A nanobody against the putative HTH-type transcriptional regulator YbaQ

Target sequence (possibly one domain of YbaQ): MLMHNPPHPGEVLRELCLEPLGLTVTAAAEALGVSRKTLSAVLNGKAGISPEMAIRLSIAFDTSAESWMNQQSQYELWHAEQHRNELNVKKLVAA

Starting nanobody: QVQLQESGGGLVQPGGSLRLSCAASGSTGSINVVGWYRQTPGNQRELVATITGQHVTKYADSLKGRFTISRENAENTVYLQMNSLKPEDTAIYYCKYRILTDSYRLYEYWGQGTQVTVSS

Here is the predicted structure of the unmutated complex.
Amino acid sequence: MLMHNPPHPGEVLRELCLEPLGLTVTAAAEALGVSRKTLSAVLNGKAGISPEMAIRLSIAFDTSAESWMNQQSQYELWHAEQHRNELNVKKLVAA
Amino acid sequence: QVQLQESGGGLVQPGGSLRLSCAASGSTGSINVVGWYRQTPGNQRELVATITGQHVTKYADSLKGRFTISRENAENTVYLQMNSLKPEDTAIYYCKYRILTDSYRLYEYWGQGTQVTVSS
Repeated sequence: MLMHNPPHPGEVLRELCLEPLGLTVTAAAEALGVSRKTLSAVLNGKAGISPEMAIRLSIAFDTSAESWMNQQSQYELWHAEQHRNELNVKKLVAA
Repeated sequence: QVQLQESGGGLVQPGGSLRLSCAASGSTGSINVVGWYRQTPGNQRELVATITGQHVTKYADSLKGRFTISRENAENTVYLQMNSLKPEDTAIYYCKYRILTDSYRLYEYWGQGTQVTVSS
């Protein structure tokens, strides 16, 4: 089921992982094995969660990699759905 | 909806111990973080400790080694073990849940608070 206007996974990461533990972006990026720029892009909603990033998050924060991918998918599907009528798609039916 | 119930506060002498409990009713979602906070009159709530679903913990620097946050098998109860209590630990202690719901939304819930008083 498509959920209404879910938060970007970066917001979830900031609010449920970084802020509660007092982690700086620099410290979190170091723990994740990524550049600060890469992590900042995710946190600011400029980039989504890649499968590799989902695995890194699952290791660092003991979360499900699948959960991160699901959050990303829900976010992207909801935003794409707002433009449903612009897709110009014809329903295919059996003859 | 999540409802939180703190308990375990009370009056204790310096050097004593207390164990605070935070029981949650309802769904705590797919990801959650639980924290204990404390507040003295005229001041903002300050973080005491946090714990993730993985049992990763963080403590306020001034409390390191005296307080221990933990979660039980039920996953709906979080504890704060407070040892070697000092008068400056006197405060109202609150638990807070931040959760990602199964509907992919972020919510924050606070308990009602439990009073801890350390005095001889």

The site centred on a helical stretch of the target, where nonpolar Val12, Leu16, Pro20 and Leu21 lay among acidic Glu11, Glu15 and Glu19. It extended to the N-terminal loop and to the segment from Asp62 to Gln74. The starting nanobody covered the nonpolar residues with Ile31 and Val33 of CDR1, Thr52 and Val56 of CDR2, and Leu100 and Leu106 of CDR3, while its Arg98 faced the acids. Residues are numbered sequentially along each chain, not by an antibody scheme. All structures and binding outcomes here were computed from predicted interfaces, and none was measured.

1. Lys58Arg, in CDR2, was predicted to be tolerated. The lysine had rested against the target's Leu21 and Gly22, whereas the arginine hydrogen-bonded to the backbone of Glu19. Elsewhere, the binder's Arg98 lost its salt bridge to Glu15, and Leu100 and Tyr104 lost their contacts with Gln71 and Met3, respectively. The new bond may have offset these losses, and the starting design was kept.

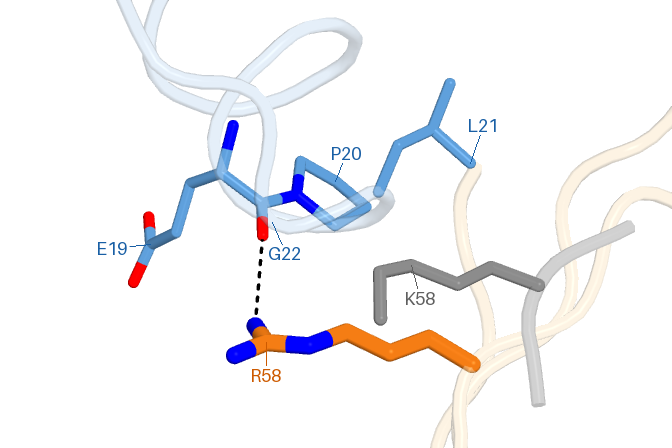
Lys58Arg beside the target's Glu19, Pro20, Leu21 and Gly22, with the old side chain in gray, the new one in orange and target residues in blue. Each close-up shows one of several predicted models, with close polar atoms joined by dashes; only those that persist from model to model count as bonds in the text.

2. With Tyr104Gly in CDR3, the modelled interaction got weaker. The tyrosine had lain against the target's Met3, Asn70, Gln71 and Gln74, and the mutant could not be placed reliably. Removing the ring and loosening the backbone may have been costly in this version of the loop, though there was no dependable structure to confirm it.

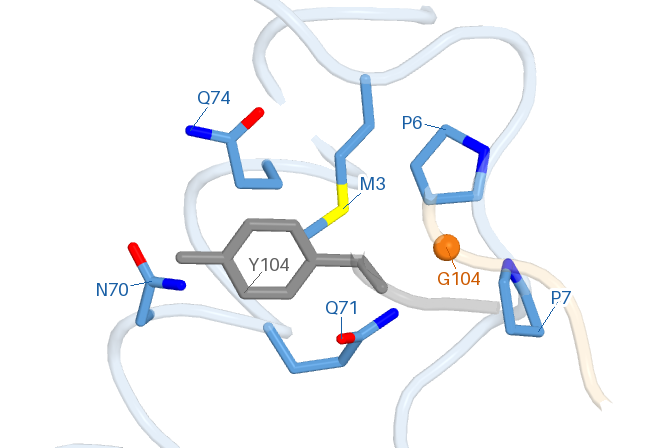
Tyr104Gly with the target's Met3, Pro6, Pro7, Asn70, Gln71 and Gln74.

3. Leu106Trp, also in CDR3, brought a large predicted loss. The leucine had nestled among the target's Pro7, Glu11, Val12, Glu15 and Leu16. The mutant's binding position was uncertain, but a rigid indole was probably too big for a space that leucine already filled.

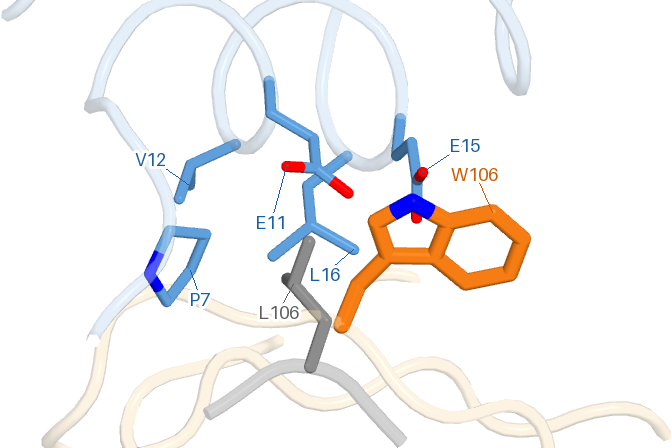
Leu106Trp, overlaid on the earlier design's pose, among the target's Pro7, Glu11, Val12, Glu15 and Leu16.

4. Arg98Leu and Ile99His, made together in CDR3, were predicted to be damaging. Arg98 had packed against the target's Glu15 and formed salt bridges with both Glu15 and Glu19, while Ile99 only grazed Leu16. No trustworthy pose emerged. Leucine cannot pair with those acids, which offered one explanation, but the histidine could also have contributed.

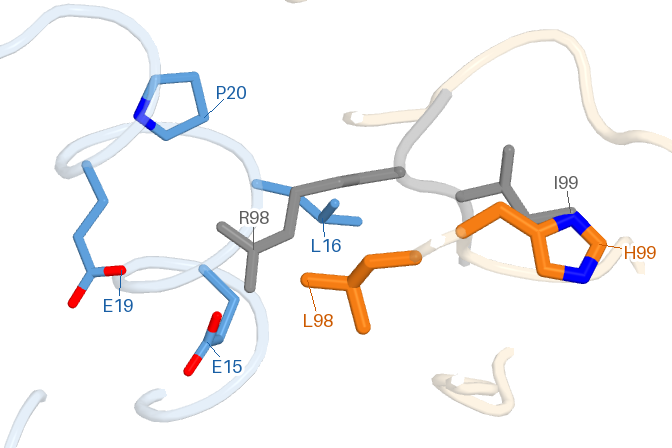
Arg98Leu and Ile99His near the target's Glu15, Leu16, Glu19 and Pro20.

5. Leu100Gly made the modelled interaction much weaker. This CDR3 leucine had sat against the target's Val12 and Gln71, and without it the model did not settle on a binding mode. Glycine presumably left that surface uncovered and made the loop more flexible.

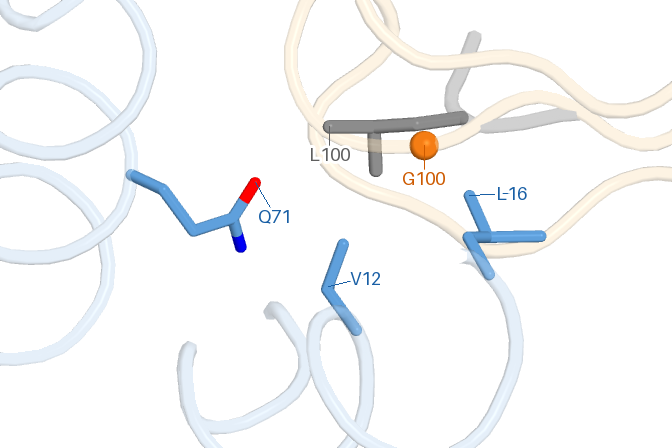
Leu100Gly with the target's Val12, Leu16 and Gln71.

6. The CDR3 pair Leu100Phe and Ser103Asp was predicted to be severely damaging. Ser103 had made only marginal contact with the target's Met3, so suspicion fell on the phenylalanine, whose flat ring may have fitted poorly in leucine's place against Val12 and Gln71. The pose was unreliable, however, and this mutant could not separate the two changes.

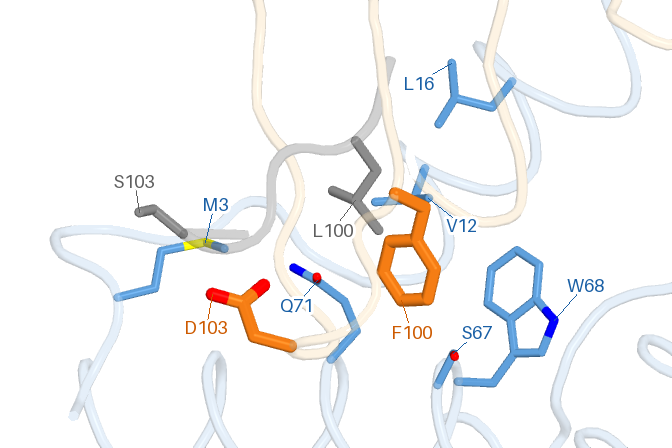
Leu100Phe and Ser103Asp with the target's Met3, Val12, Leu16, Ser67, Trp68 and Gln71.

7. Ser30Asn, in CDR1, left the modelled interaction essentially unchanged. The serine had just brushed the target's Ser67, and the asparagine made no consistent contact. Exchanging small polar residues at the rim appeared to matter little, and the change was not kept.

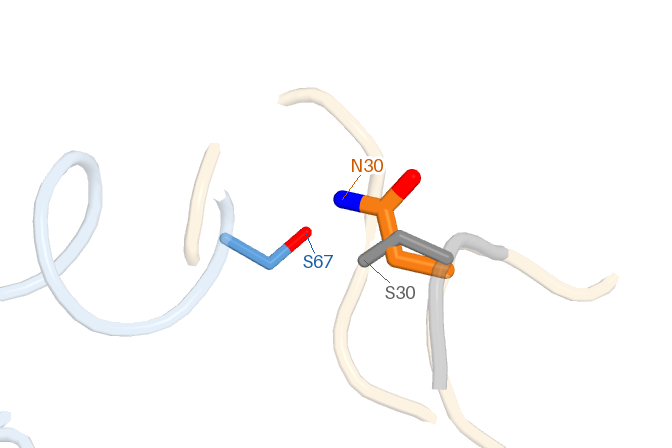
Ser30Asn near the target's Ser67.

8. Arg98Met with Ile99Tyr gave a predicted loss. Methionine is long and flexible like arginine, but has no charge to offer the target's Glu15 and Glu19, and tyrosine added bulk where isoleucine had scarcely reached Leu16. The complex could not be modelled with confidence. The result fitted a need for positive charge at position 98, although once again its neighbour had changed too.

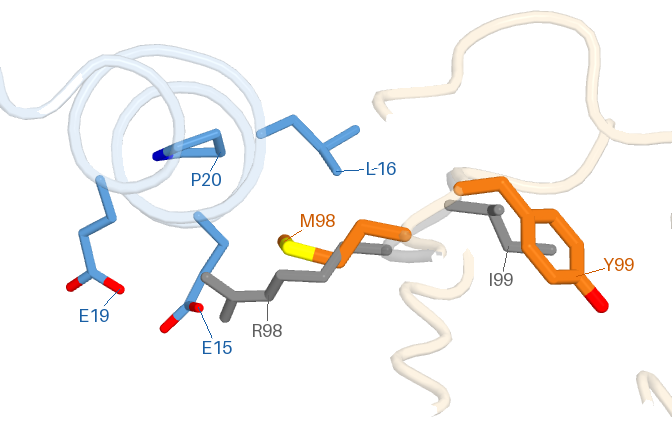
Arg98Met and Ile99Tyr beside the target's Glu15, Leu16, Glu19 and Pro20.

9. The modelled interaction got weaker with Ser30Gly, and the pose became uncertain. The serine's faint contact with the target's Ser67 did not explain this, since asparagine had done without it. Glycine may instead have made CDR1 too mobile next to the binder's Ile31, which packed against the target.

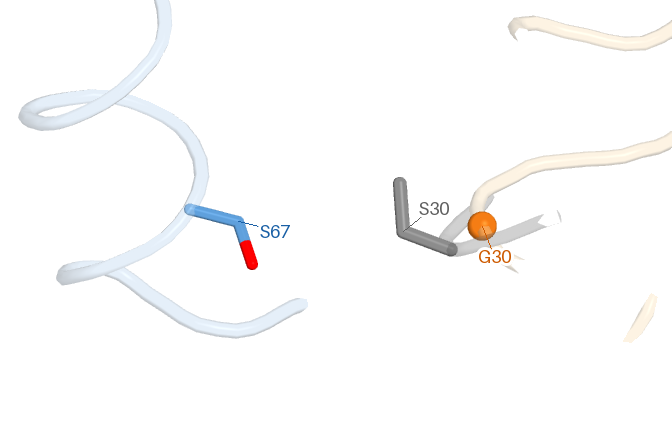
Ser30Gly next to the target's Ser67.

10. Thr101Ser, in CDR3, produced a large predicted gain. Neither threonine nor serine held a steady contact with the target. Elsewhere, the backbone of the binder's Tyr104 gained a hydrogen bond to the target's Gln71, while Val33 lost its packing on Leu16. The effect therefore seemed indirect: removing threonine's branching methyl group may have let the loop settle more favourably. This mutant became the best design so far, and Ser101 was carried forward.

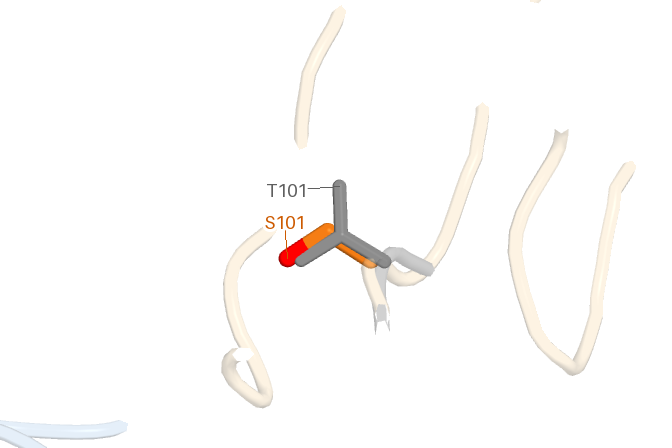
Thr101Ser, with no target residue close enough to be drawn.

11. Ser103Asp, now made alone on the Ser101 design, was predicted to be tolerated. Serine and aspartate both packed against the target's Met3, and the added charge found no partner. This pointed further towards Leu100Phe as the trouble in mutant 6, although the backgrounds differed. The aspartate was not retained.

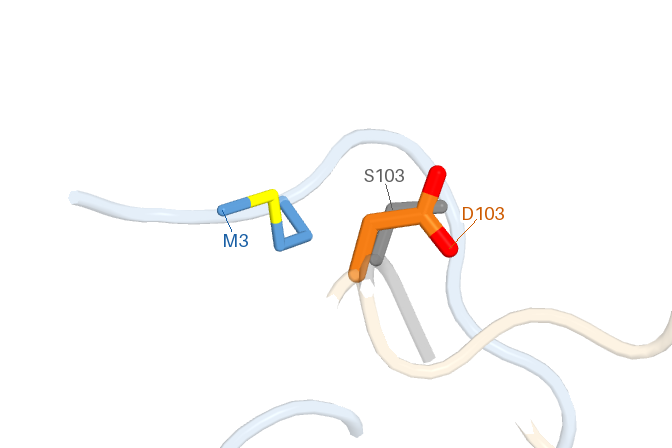
Ser103Asp beside the target's Met3.

12. Ile99Thr was predicted to be damaging. Both residues made only glancing contact with the target's Leu16, and the binder's Gln54 even gained a hydrogen bond to the backbone of Phe61, so the contacts did not account for the loss. A larger nonpolar side chain here may have helped to support CDR3 from within the nanobody.

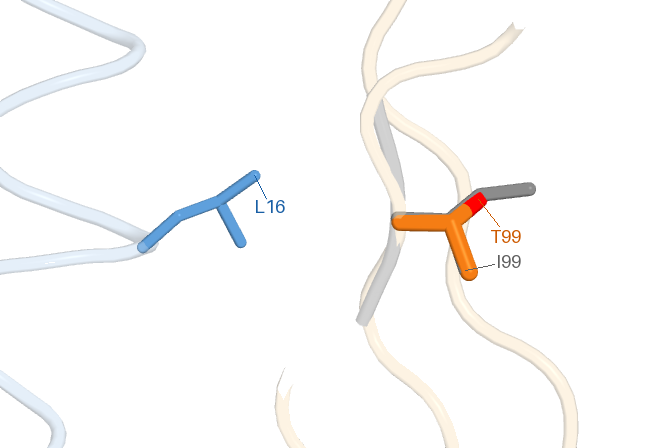
Ile99Thr near the target's Leu16.

13. Combining Lys58Arg and Ser103Asp had a neutral predicted effect. Arg58 kept the lysine's contact with the target's Leu21 but not with Gly22, and the bond to Glu19 seen in mutant 1 did not reappear. Asp103 lay on Met3 as the serine had. Two individually tolerated changes added up to no advantage, and neither was kept.

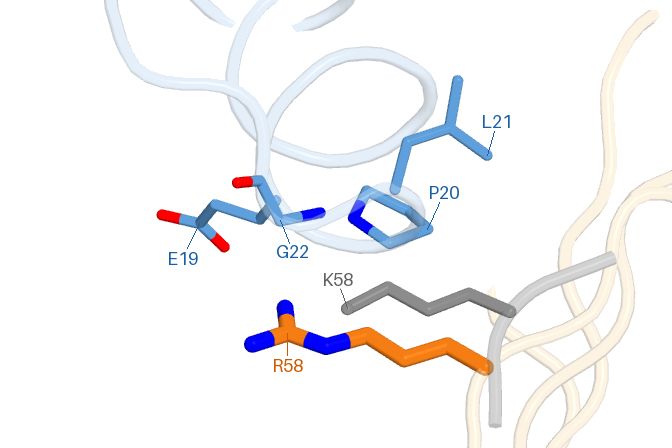
The Lys58Arg change with the target's Glu19, Pro20, Leu21 and Gly22.

14. With Thr52Leu in CDR2 and Tyr104Gly in CDR3, the modelled interaction got much stronger. Thr52 had by now been only skimming the target's Leu21, whereas the longer, nonpolar leucine packed against Cys17 and Phe61. Gly104 gave up the tyrosine's packing on Met3, Asn70, Gln71 and Gln74, but kept the backbone hydrogen bond to Gln71. The binder's Ile31 also came to rest on Ser67, and Val33 regained Leu16. Gln54 stopped packing on the target's Asp62 and bonding to its backbone, and bonded to that residue through its own backbone instead.

The leucine's hydrophobic contacts were a plausible source of the gain, but Thr52Leu was never tested alone. Tyr104Gly had given a predicted loss in mutant 2, so its effect may have depended on Ser101, Leu52 or both. The two changes were carried forward in the new best design so far.

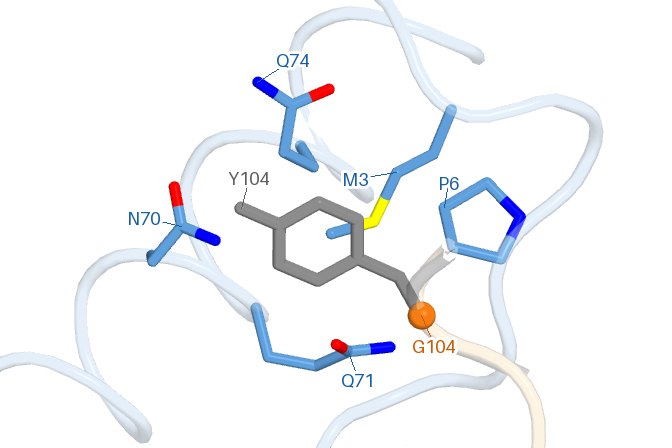
The Tyr104Gly change with the target's Met3, Pro6, Asn70, Gln71 and Gln74.

15. Gly104Ile made no appreciable difference to the modelled interaction. Isoleucine packed against the target's Met3, Pro6, Gln71 and Gln74, but the backbone hydrogen bond to Gln71 was no longer seen. One kind of contact may have compensated for the other, suggesting that this design needed neither glycine nor a large side chain here. Gly104 stayed.

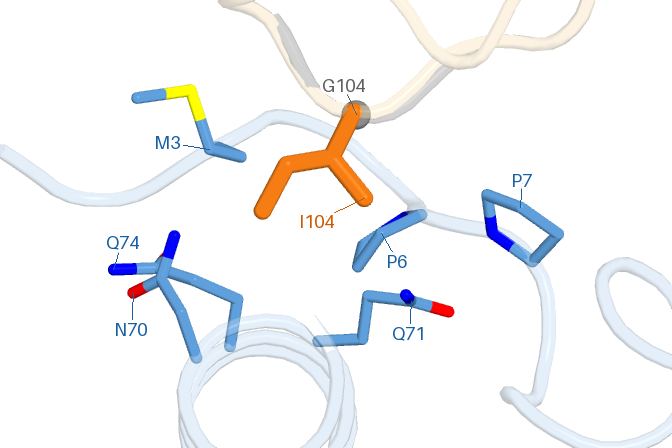
Gly104Ile among the target's Met3, Pro6, Pro7, Asn70, Gln71 and Gln74.

16. Ile99Leu was predicted to be tolerated, and was not adopted. Like isoleucine, leucine hardly reached the target's Leu16. Set beside the predicted loss with threonine, this suggested that aliphatic bulk mattered more at this position than the exact branching.

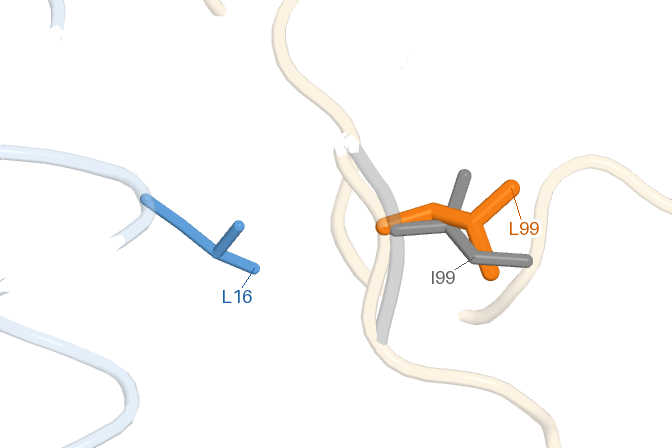
Ile99Leu near the target's Leu16.

The best design overall was mutant 14, carrying Thr52Leu, Thr101Ser and Tyr104Gly. Its modelled interaction was much stronger than that of the starting design, and its interface was predicted with confidence.

Final sequence: QVQLQESGGGLVQPGGSLRLSCAASGSTGSINVVGWYRQTPGNQRELVATILGQHVTKYADSLKGRFTISRENAENTVYLQMNSLKPEDTAIYYCKYRILSDSGRLYEYWGQGTQVTVSS

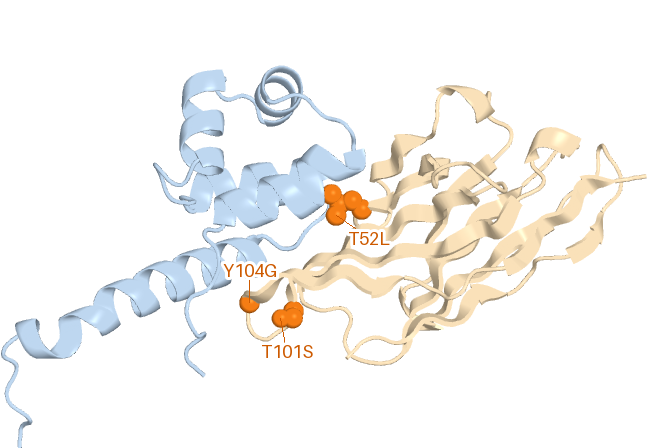
The whole final complex, with the target in pale blue, the binder in pale orange and the side chains that differ from the start as orange spheres.

The predictions favoured a binder that covered the target's nonpolar patch with medium-sized aliphatic side chains. Leu106 lay on Val12 and Leu16, Leu100 on Val12 and Gln71, Ile31 on Leu16 and Trp68, and Val33 on Leu16 and Pro20. In CDR2, Leu52 reached Cys17 and Phe61, with Val56 on Leu21 and Phe61. Around this core, Arg98 paired with Glu15 and Glu19, and hydrogen bonds involving backbone atoms tied Thr50 to Pro20, Gln54 and His55 to Asp62, Gly104 to Gln71, and Arg105 to His4.

Binder positions with little direct contact also counted: the predictions preferred serine to threonine at 101, isoleucine or leucine at 99, and a small polar residue at 30. Positions 58 and 103 accepted the alternatives tried, while 104 seemed to depend on its context. The predictions argued against tryptophan at 106, glycine at 30 or 100, and threonine at 99. On the less certain evidence of paired changes, they also argued against phenylalanine at 100 and against losing the positive charge at 98.